# Fitting a minibinder to a DUF3253 protein

How do you cover a surface where leucines and small alanines lie among charged and polar side chains? That is the problem posed by this largely helical site on the DUF3253 domain-containing protein from Vineibacter terrae.

Target sequence: MDLLKAAATILAEVYRLARGSTKRTIGVQSVLDATGIDAVAAEAAIDLLVRQNLVIATNTPAHSVRLTAEGWKVANSRPTEESPKRRIRR

Starting 89-residue minibinder: MSIFELLRRFRKNGGEDEALDFAIEFVKNRRDARIFFEILLDLLDSATDEEDKEFYYSFIFYFILAAYLNGFPEEAEEYFEEFLKRKRQ

Here is the predicted structure of the unmutated complex.
């Protein structure tokens, strides 16, 4: 799998599994199971995300990750289909 | 404020979040994203300090990834290929 695509896919999945929290630690195996990305490609992509300070690994080799503020911001920048301001209600 | 001044302040004063917000605004428009990417590459190419190079390298990657996630995956791949070519040089 292409490295950039793998990194983007993993970052988005960590964001989803963490429910947008920078405090929730996500197991790397859960990311692999959810994305179907092979372990070698995922390890390379996670290493890139760690090196670039988009996630923090809790072990070496990475066993679990959590978003940094930067990782959250990049992942949260993605447009959503249903994102009206507080809905048009009061 | 110029992008260079903003990024310098970011390194000095911890304004990472604001700098990234500016970068994300550029990815919302395909044309603006290309221009911003070129400016970031110029900043990287002009850096003489290895810490500055590492900072710009990370920031450019954030921008590329944001572009991918914001609906410009083909452009982001082109940016990434150009980015990697510079790293290999």
């Amino acid at each position: 799998m292409d490295l950039l695509k793998a990194a983007a896919t993993i970052l988005a999945e960590v964001y989803r599994l963490a429910r947008g929290s920078t405090k929730r630690t996500i197991g790397v195996q859960s990311v692999l199971d959810a994305t179907g990305i092979d372990a070698v490609a995922a390890e390379a992509a996670i290493d890139l995300l760690v090196r670039q300070n988009l996630v923090i690994a809790t072990n070496t080799p990475a066993h679990s990750v959590r978003l940094t503020a930067e990782g959250w911001k990049v992942a949260n920048s993605r447009p959503t289909e249903e994102s009206p301001k507080r809905r048009i209600r009061r | 404020m110029s992008i260079f001044e903003l990024l310098r302040r970011f390194r000095k004063n911890g304004g990472e979040d604001e700098a990234l917000d500016f970068a994300i605004e550029f990815v919302k428009n395909r044309r603006d994203a290309r221009i911003f990417f070129e400016i970031l590459l110029d900043l990287l190419d002009s850096a003489t300090d290895e810490e500055d190079k590492e900072f710009y390298y990370s920031f450019i990657f954030y921008f590329i990834l944001a572009a991918y996630l914001n609906g410009f995956p083909e452009e982001a791949e082109e940016y990434f290929e150009e980015f990697l070519k510079r790293k290999r040089q």

All structures and outcomes here are computed predictions, and real binding may differ. Each mutant is built from the incumbent, the best design so far, and compared with it. Substitutions always belong to the binder.

## Helix 4 and its neighbours

Binder Asp21, in helix 2, forms a salt bridge with target Lys73. Binder Ile64 (helix 4) and Glu77 (helix 5) touch target Leu4. True or false: D21N+I64M+E77D should bind about as well as the starting design?

Result: False; predicted binding is far worse, with no reliable pose. Losing the salt bridge may contribute, but the three effects cannot be separated.

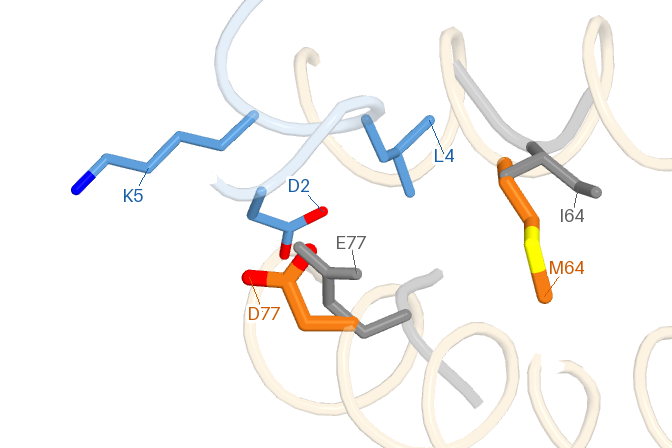
E77D and I64M near target Asp2, Leu4 and Lys5, with old side chains gray, new ones orange and target residues blue. The close-ups each come from a single predicted structure, whose polar contacts are dashed; the discussion ignores those that don't recur across predictions.

Binder Ser58 grazes target Gln52, binder Leu69 rests against target Ala8, Val74 and Arg78, and the binder's loop residue Asn70 hydrogen-bonds to target Ser77. Is S58Y+L69Y+N70E affinity-enhancing, affinity-reducing or neutral?

Result: Strongly affinity-reducing in the prediction. The binder's placement becomes uncertain, so contacts offer no explanation.

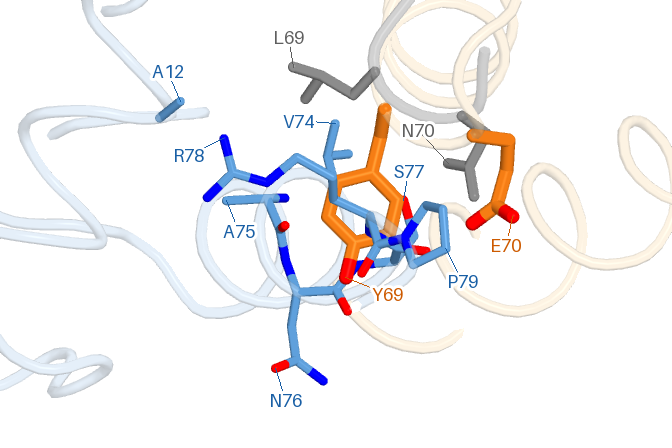
L69Y and N70E, overlaid on the earlier pose, near target Ala12, Val74, Ser77 and Arg78.

Binder Tyr68, in helix 4, lies across target Leu4, Lys5 and Ala8. How does Y68D affect binding?

Result: Very negatively, as modelled, and no dependable complex emerges. A short, charged aspartate probably cannot replace the ring's broad packing surface.

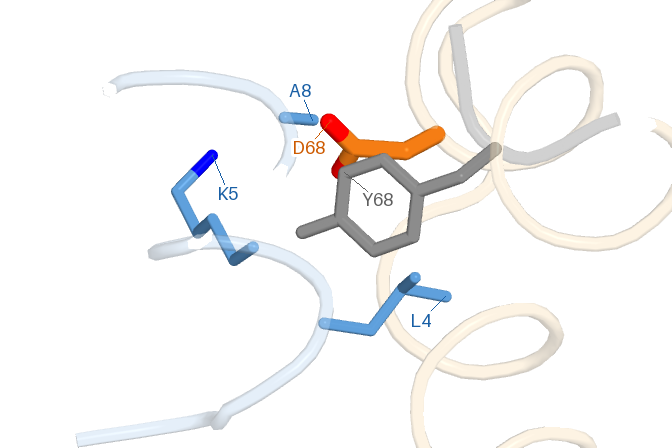
Y68D beside target Leu4, Lys5 and Ala8.

Binder Leu69 ends helix 4 against target Ala8, Val74 and Arg78. Is L69F a neutral change?

Result: No, it is predicted to be beneficial, and this mutant becomes the incumbent. Phenylalanine keeps those contacts and also reaches target Ala12, suggesting that its larger ring fills the space beside the small alanines more fully.

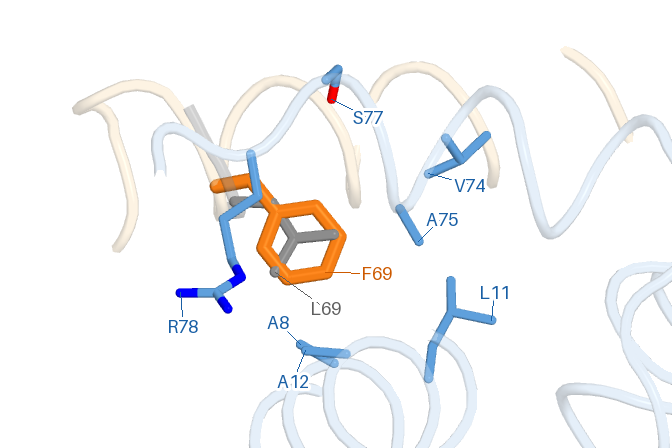
L69F among target Ala8, Ala12, Val74 and Arg78.

Does F69N, replacing the ring that touches target Ala8, Ala12, Val74 and Arg78, give the target a stronger partner?

Result: No, a far weaker one is expected, with no convincing pose. Asparagine is probably too small and polar for this greasy patch.

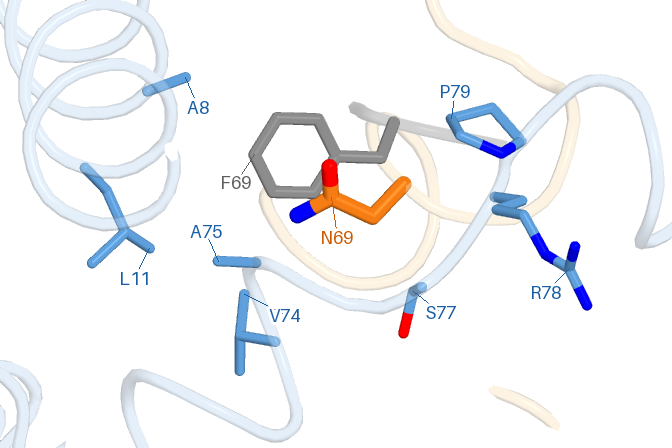
F69N near target Ala8, Leu11, Val74 and Arg78.

## Around the target's first helix

Binder Asp21 pairs with target Lys73, binder Asn70 bonds to target Ser77, and binder Phe80, in helix 5, meets target Leu3, Leu4 and Leu48. Does D21W+N70Y+F80T retain less affinity than the incumbent?

Result: Yes, far less by prediction, and its docking is uncertain. Charge pairing, hydrogen bonding and nonpolar packing may all suffer, so no single substitution takes the blame.

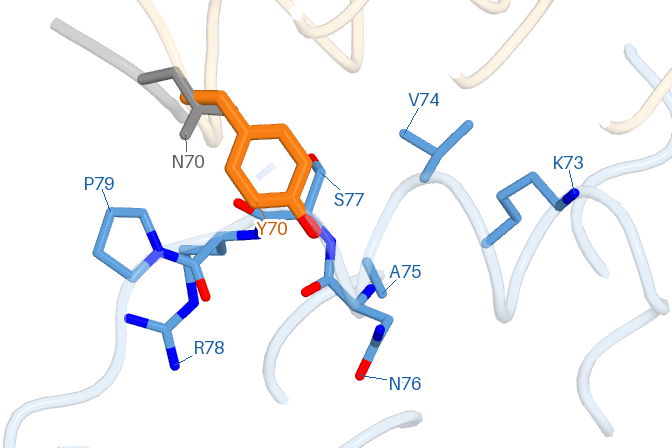
N70Y, overlaid on the earlier pose, near target Ser77, Arg78 and Pro79.

F80L changes only the binder ring facing target Leu3, Leu4 and Leu48. True or false: mutant and incumbent should bind about equally?

Result: False; computed binding is far worse, without a trustworthy pose. Leucine is also hydrophobic, so size or shape appears to matter here.

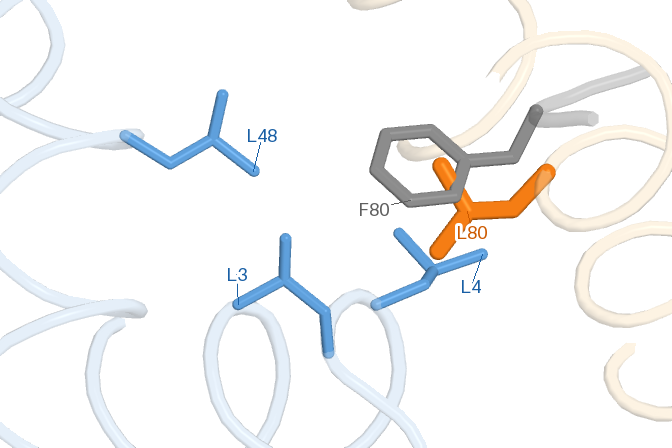
F80L beside target Leu3, Leu4 and Leu48.

Binder Tyr68 still covers target Leu4, Lys5 and Ala8. With Phe69 now beside it on the binder, would you classify Y68D as affinity-enhancing, affinity-reducing or neutral?

Result: Sharply affinity-reducing again in the model, with placement unresolved. The neighbouring phenylalanine apparently cannot compensate for the missing tyrosine.

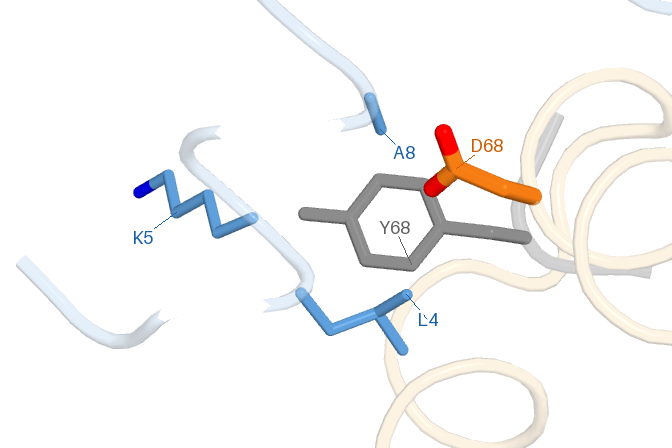
Y68D, overlaid on the earlier pose, beside target Leu4, Lys5 and Ala8.

How is binding affected by F80M, which swaps the ring against target Leu3, Leu4 and Leu48 for a flexible chain?

Result: Negatively, by prediction. Methionine keeps only target Leu4, which binder Leu65 now also touches. Together with F80L, this suggests that a broad ring spans the target's leucines better than either aliphatic chain.

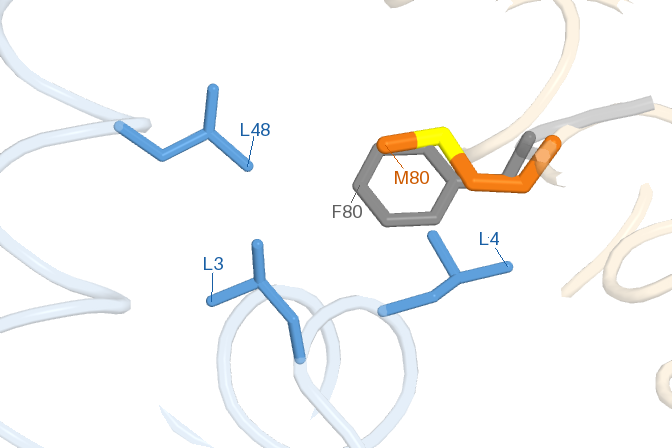
F80M beside target Leu3, Leu4 and Leu48.

## Around target Lys73 and Val74

Binder Leu20 touches target Lys73 and Val74, and binder Asn70 bonds to target Ser77. Binder Tyr62 hydrogen-bonds to the target's Gln52 backbone and contacts its Gln52, Leu54, Glu70 and Val74. Is L20I+Y62Q+N70D neutral?

Result: No, it is predicted to be highly detrimental. Binder Ile20 loses steady contact, Gln62 keeps only target Leu54 and Val74, and binder Asp70 merely brushes target Pro79. Binder Asp21 and Ile24 also stop packing against target Lys73. These losses probably act together.

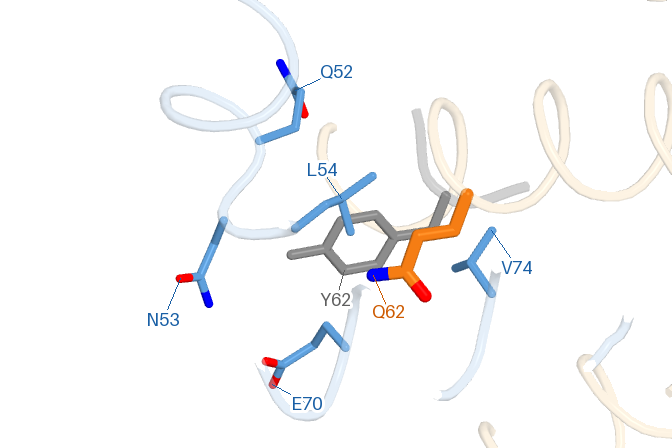
Y62Q near target Gln52, Leu54, Glu70 and Val74.

Binder Asp17, in helix 2, makes a salt bridge and a backbone hydrogen bond with target Lys73. Does D17L offer the target a stronger partner?

Result: Yes, a stronger one is predicted, and it becomes the incumbent. Leucine lies against target Ala69, Glu70 and Lys73. Charged side chains have hydrocarbon stems, and covering them may be worth more than a salt bridge competing with water.

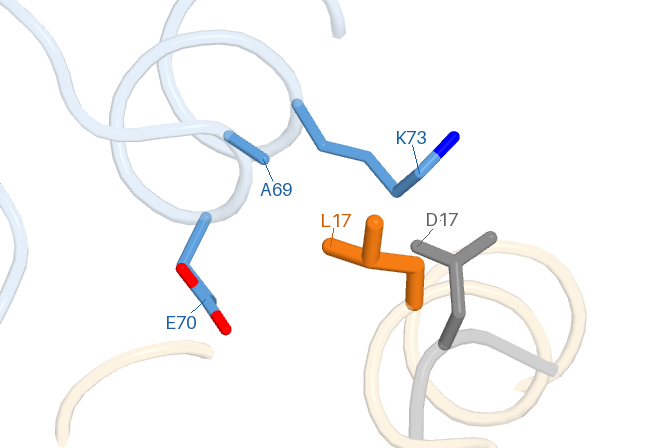
D17L beside target Ala69, Glu70 and Lys73.

Binder Leu65, in helix 4, contacts target Ala8 and Val74. Does the L65H mutant retain less affinity?

Result: Yes, much less is expected, and no reliable pose is found. Burying histidine's polar nitrogens against nonpolar partners is probably costly.

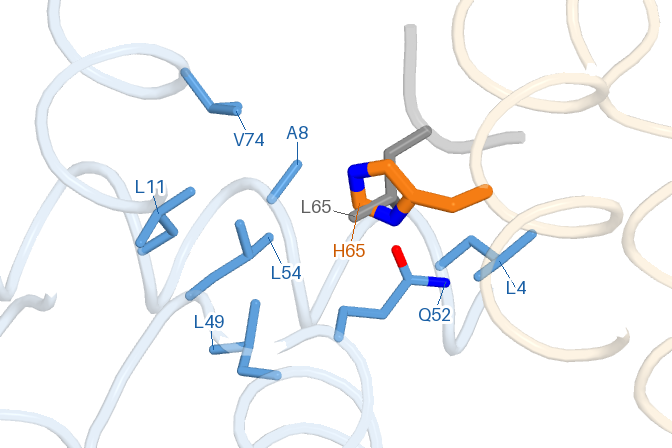
L65H among target Ala8, Leu11, Leu54 and Val74.

Binder Ala66, next along that helix, only skims target Val74 and Ser77. True or false: A66N should leave binding about equal?

Result: False; modelled binding is worse. The new asparagine hydrogen-bonds to target Ser77, but binder Asn70 loses its bonds to that serine, and binder Tyr62 loses packing against target Gln52. The new bond seems to displace better interactions.

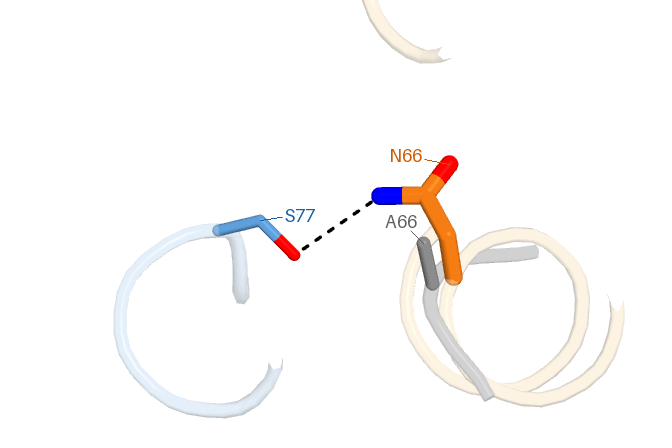
A66N beside target Ser77.

## Across binder helices 4 and 5

Binder Asp49, in a loop, has no lasting target contact. Binder Tyr62 meets target Gln52, Leu54, Glu70 and Val74, while binder Glu77 touches target Leu4 near the target's like-charged Asp2. Is D49T+Y62H+E77Y affinity-enhancing, affinity-reducing or neutral?

Result: Affinity-enhancing as computed, and all three substitutions join the incumbent. Binder His62 keeps the bond to the target's Gln52 backbone and touches its Leu54 and Glu70. Binder Tyr77 hydrogen-bonds to target Asp2 and rests against it and Leu4. Meanwhile, binder Leu65 loses target Val74, and binder Tyr68 loses target Leu4. Relieving charge repulsion plausibly helps, but no substitution here is tested alone.

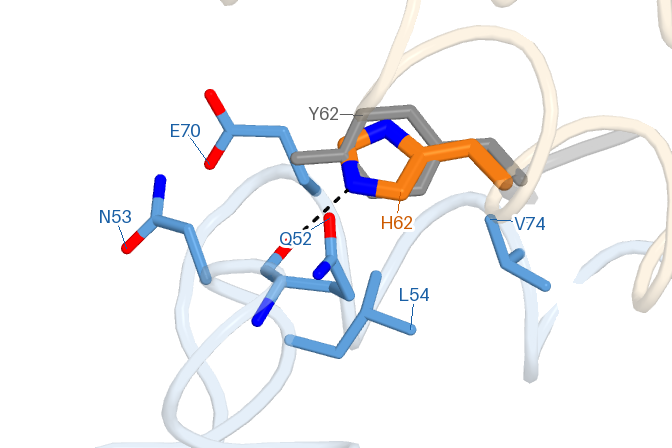
Y62H near target Gln52, Leu54, Glu70 and Val74.

Binder Leu65 now touches target Ala8, binder Tyr68 covers target Lys5 and Ala8, and binder Ala76 grazes target Leu4. How does binding respond to L65Y+Y68M+A76P?

Result: Very negatively in the prediction, leaving the pose uncertain. Crowding at position 65, a lost ring at 68 and proline's disruption of helix 5 are all possible causes.

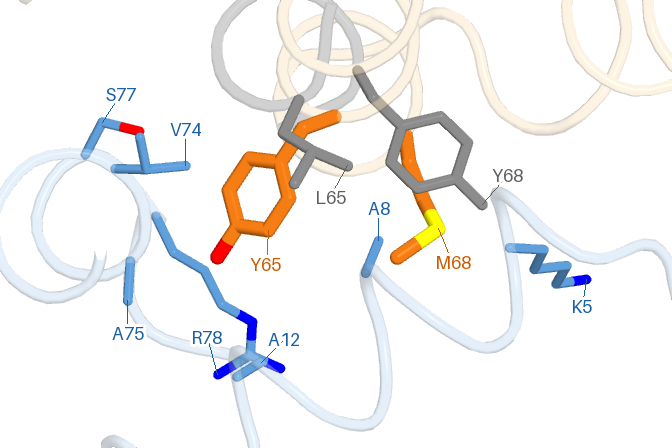
L65Y and Y68M near target Lys5, Ala8, Ala12 and Val74.

Binder Ile60, in helix 4, makes no consistent target contact. Is I60L neutral for binding?

Result: Yes, predicted binding is about the same, and the incumbent stays. Leucine likewise has no steady contact, which probably explains the tolerance, although binder Asn70 loses its bond to the backbone of target Ser77.

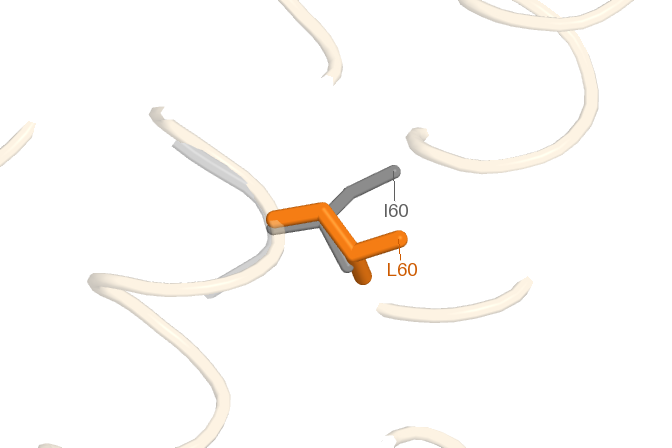
I60L, with no target residue close enough to draw.

## The whole interface

The best design carries D17L+D49T+Y62H+L69F+E77Y. It has a confidently modelled interface and is predicted to bind far better than the start.

Final sequence: MSIFELLRRFRKNGGELEALDFAIEFVKNRRDARIFFEILLDLLDSATTEEDKEFYYSFIFHFILAAYFNGFPEEAYEYFEEFLKRKRQ

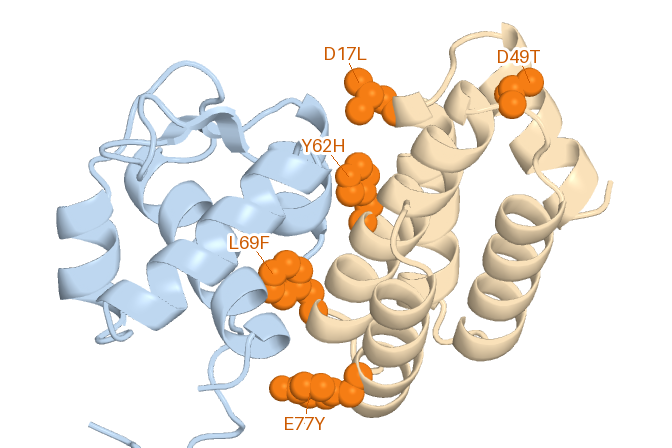
The final complex, with the target pale blue, the binder pale orange and side chains that differ from the start as orange spheres.

The predictions favor a broad nonpolar face built from binder Leu65, Tyr68 and Phe69 around target Ala8, with binder Phe80 spanning target Leu3, Leu4 and Leu48. At binder position 17, they prefer leucine to aspartate against target Ala69, Glu70 and Lys73.

Polar partners complete the favored design: binder Asp21 for target Lys73, His62 for the target's Gln52 backbone, Asn70 for target Ser77, and Tyr77 for target Asp2. Their individual worth is less certain, because these positions change only in combinations.

The predictions argue against polar replacements at binder positions 65 and 69, giving up the rings at 68 and 80, and adding a hydrogen bond at 66 that competes for an already engaged partner.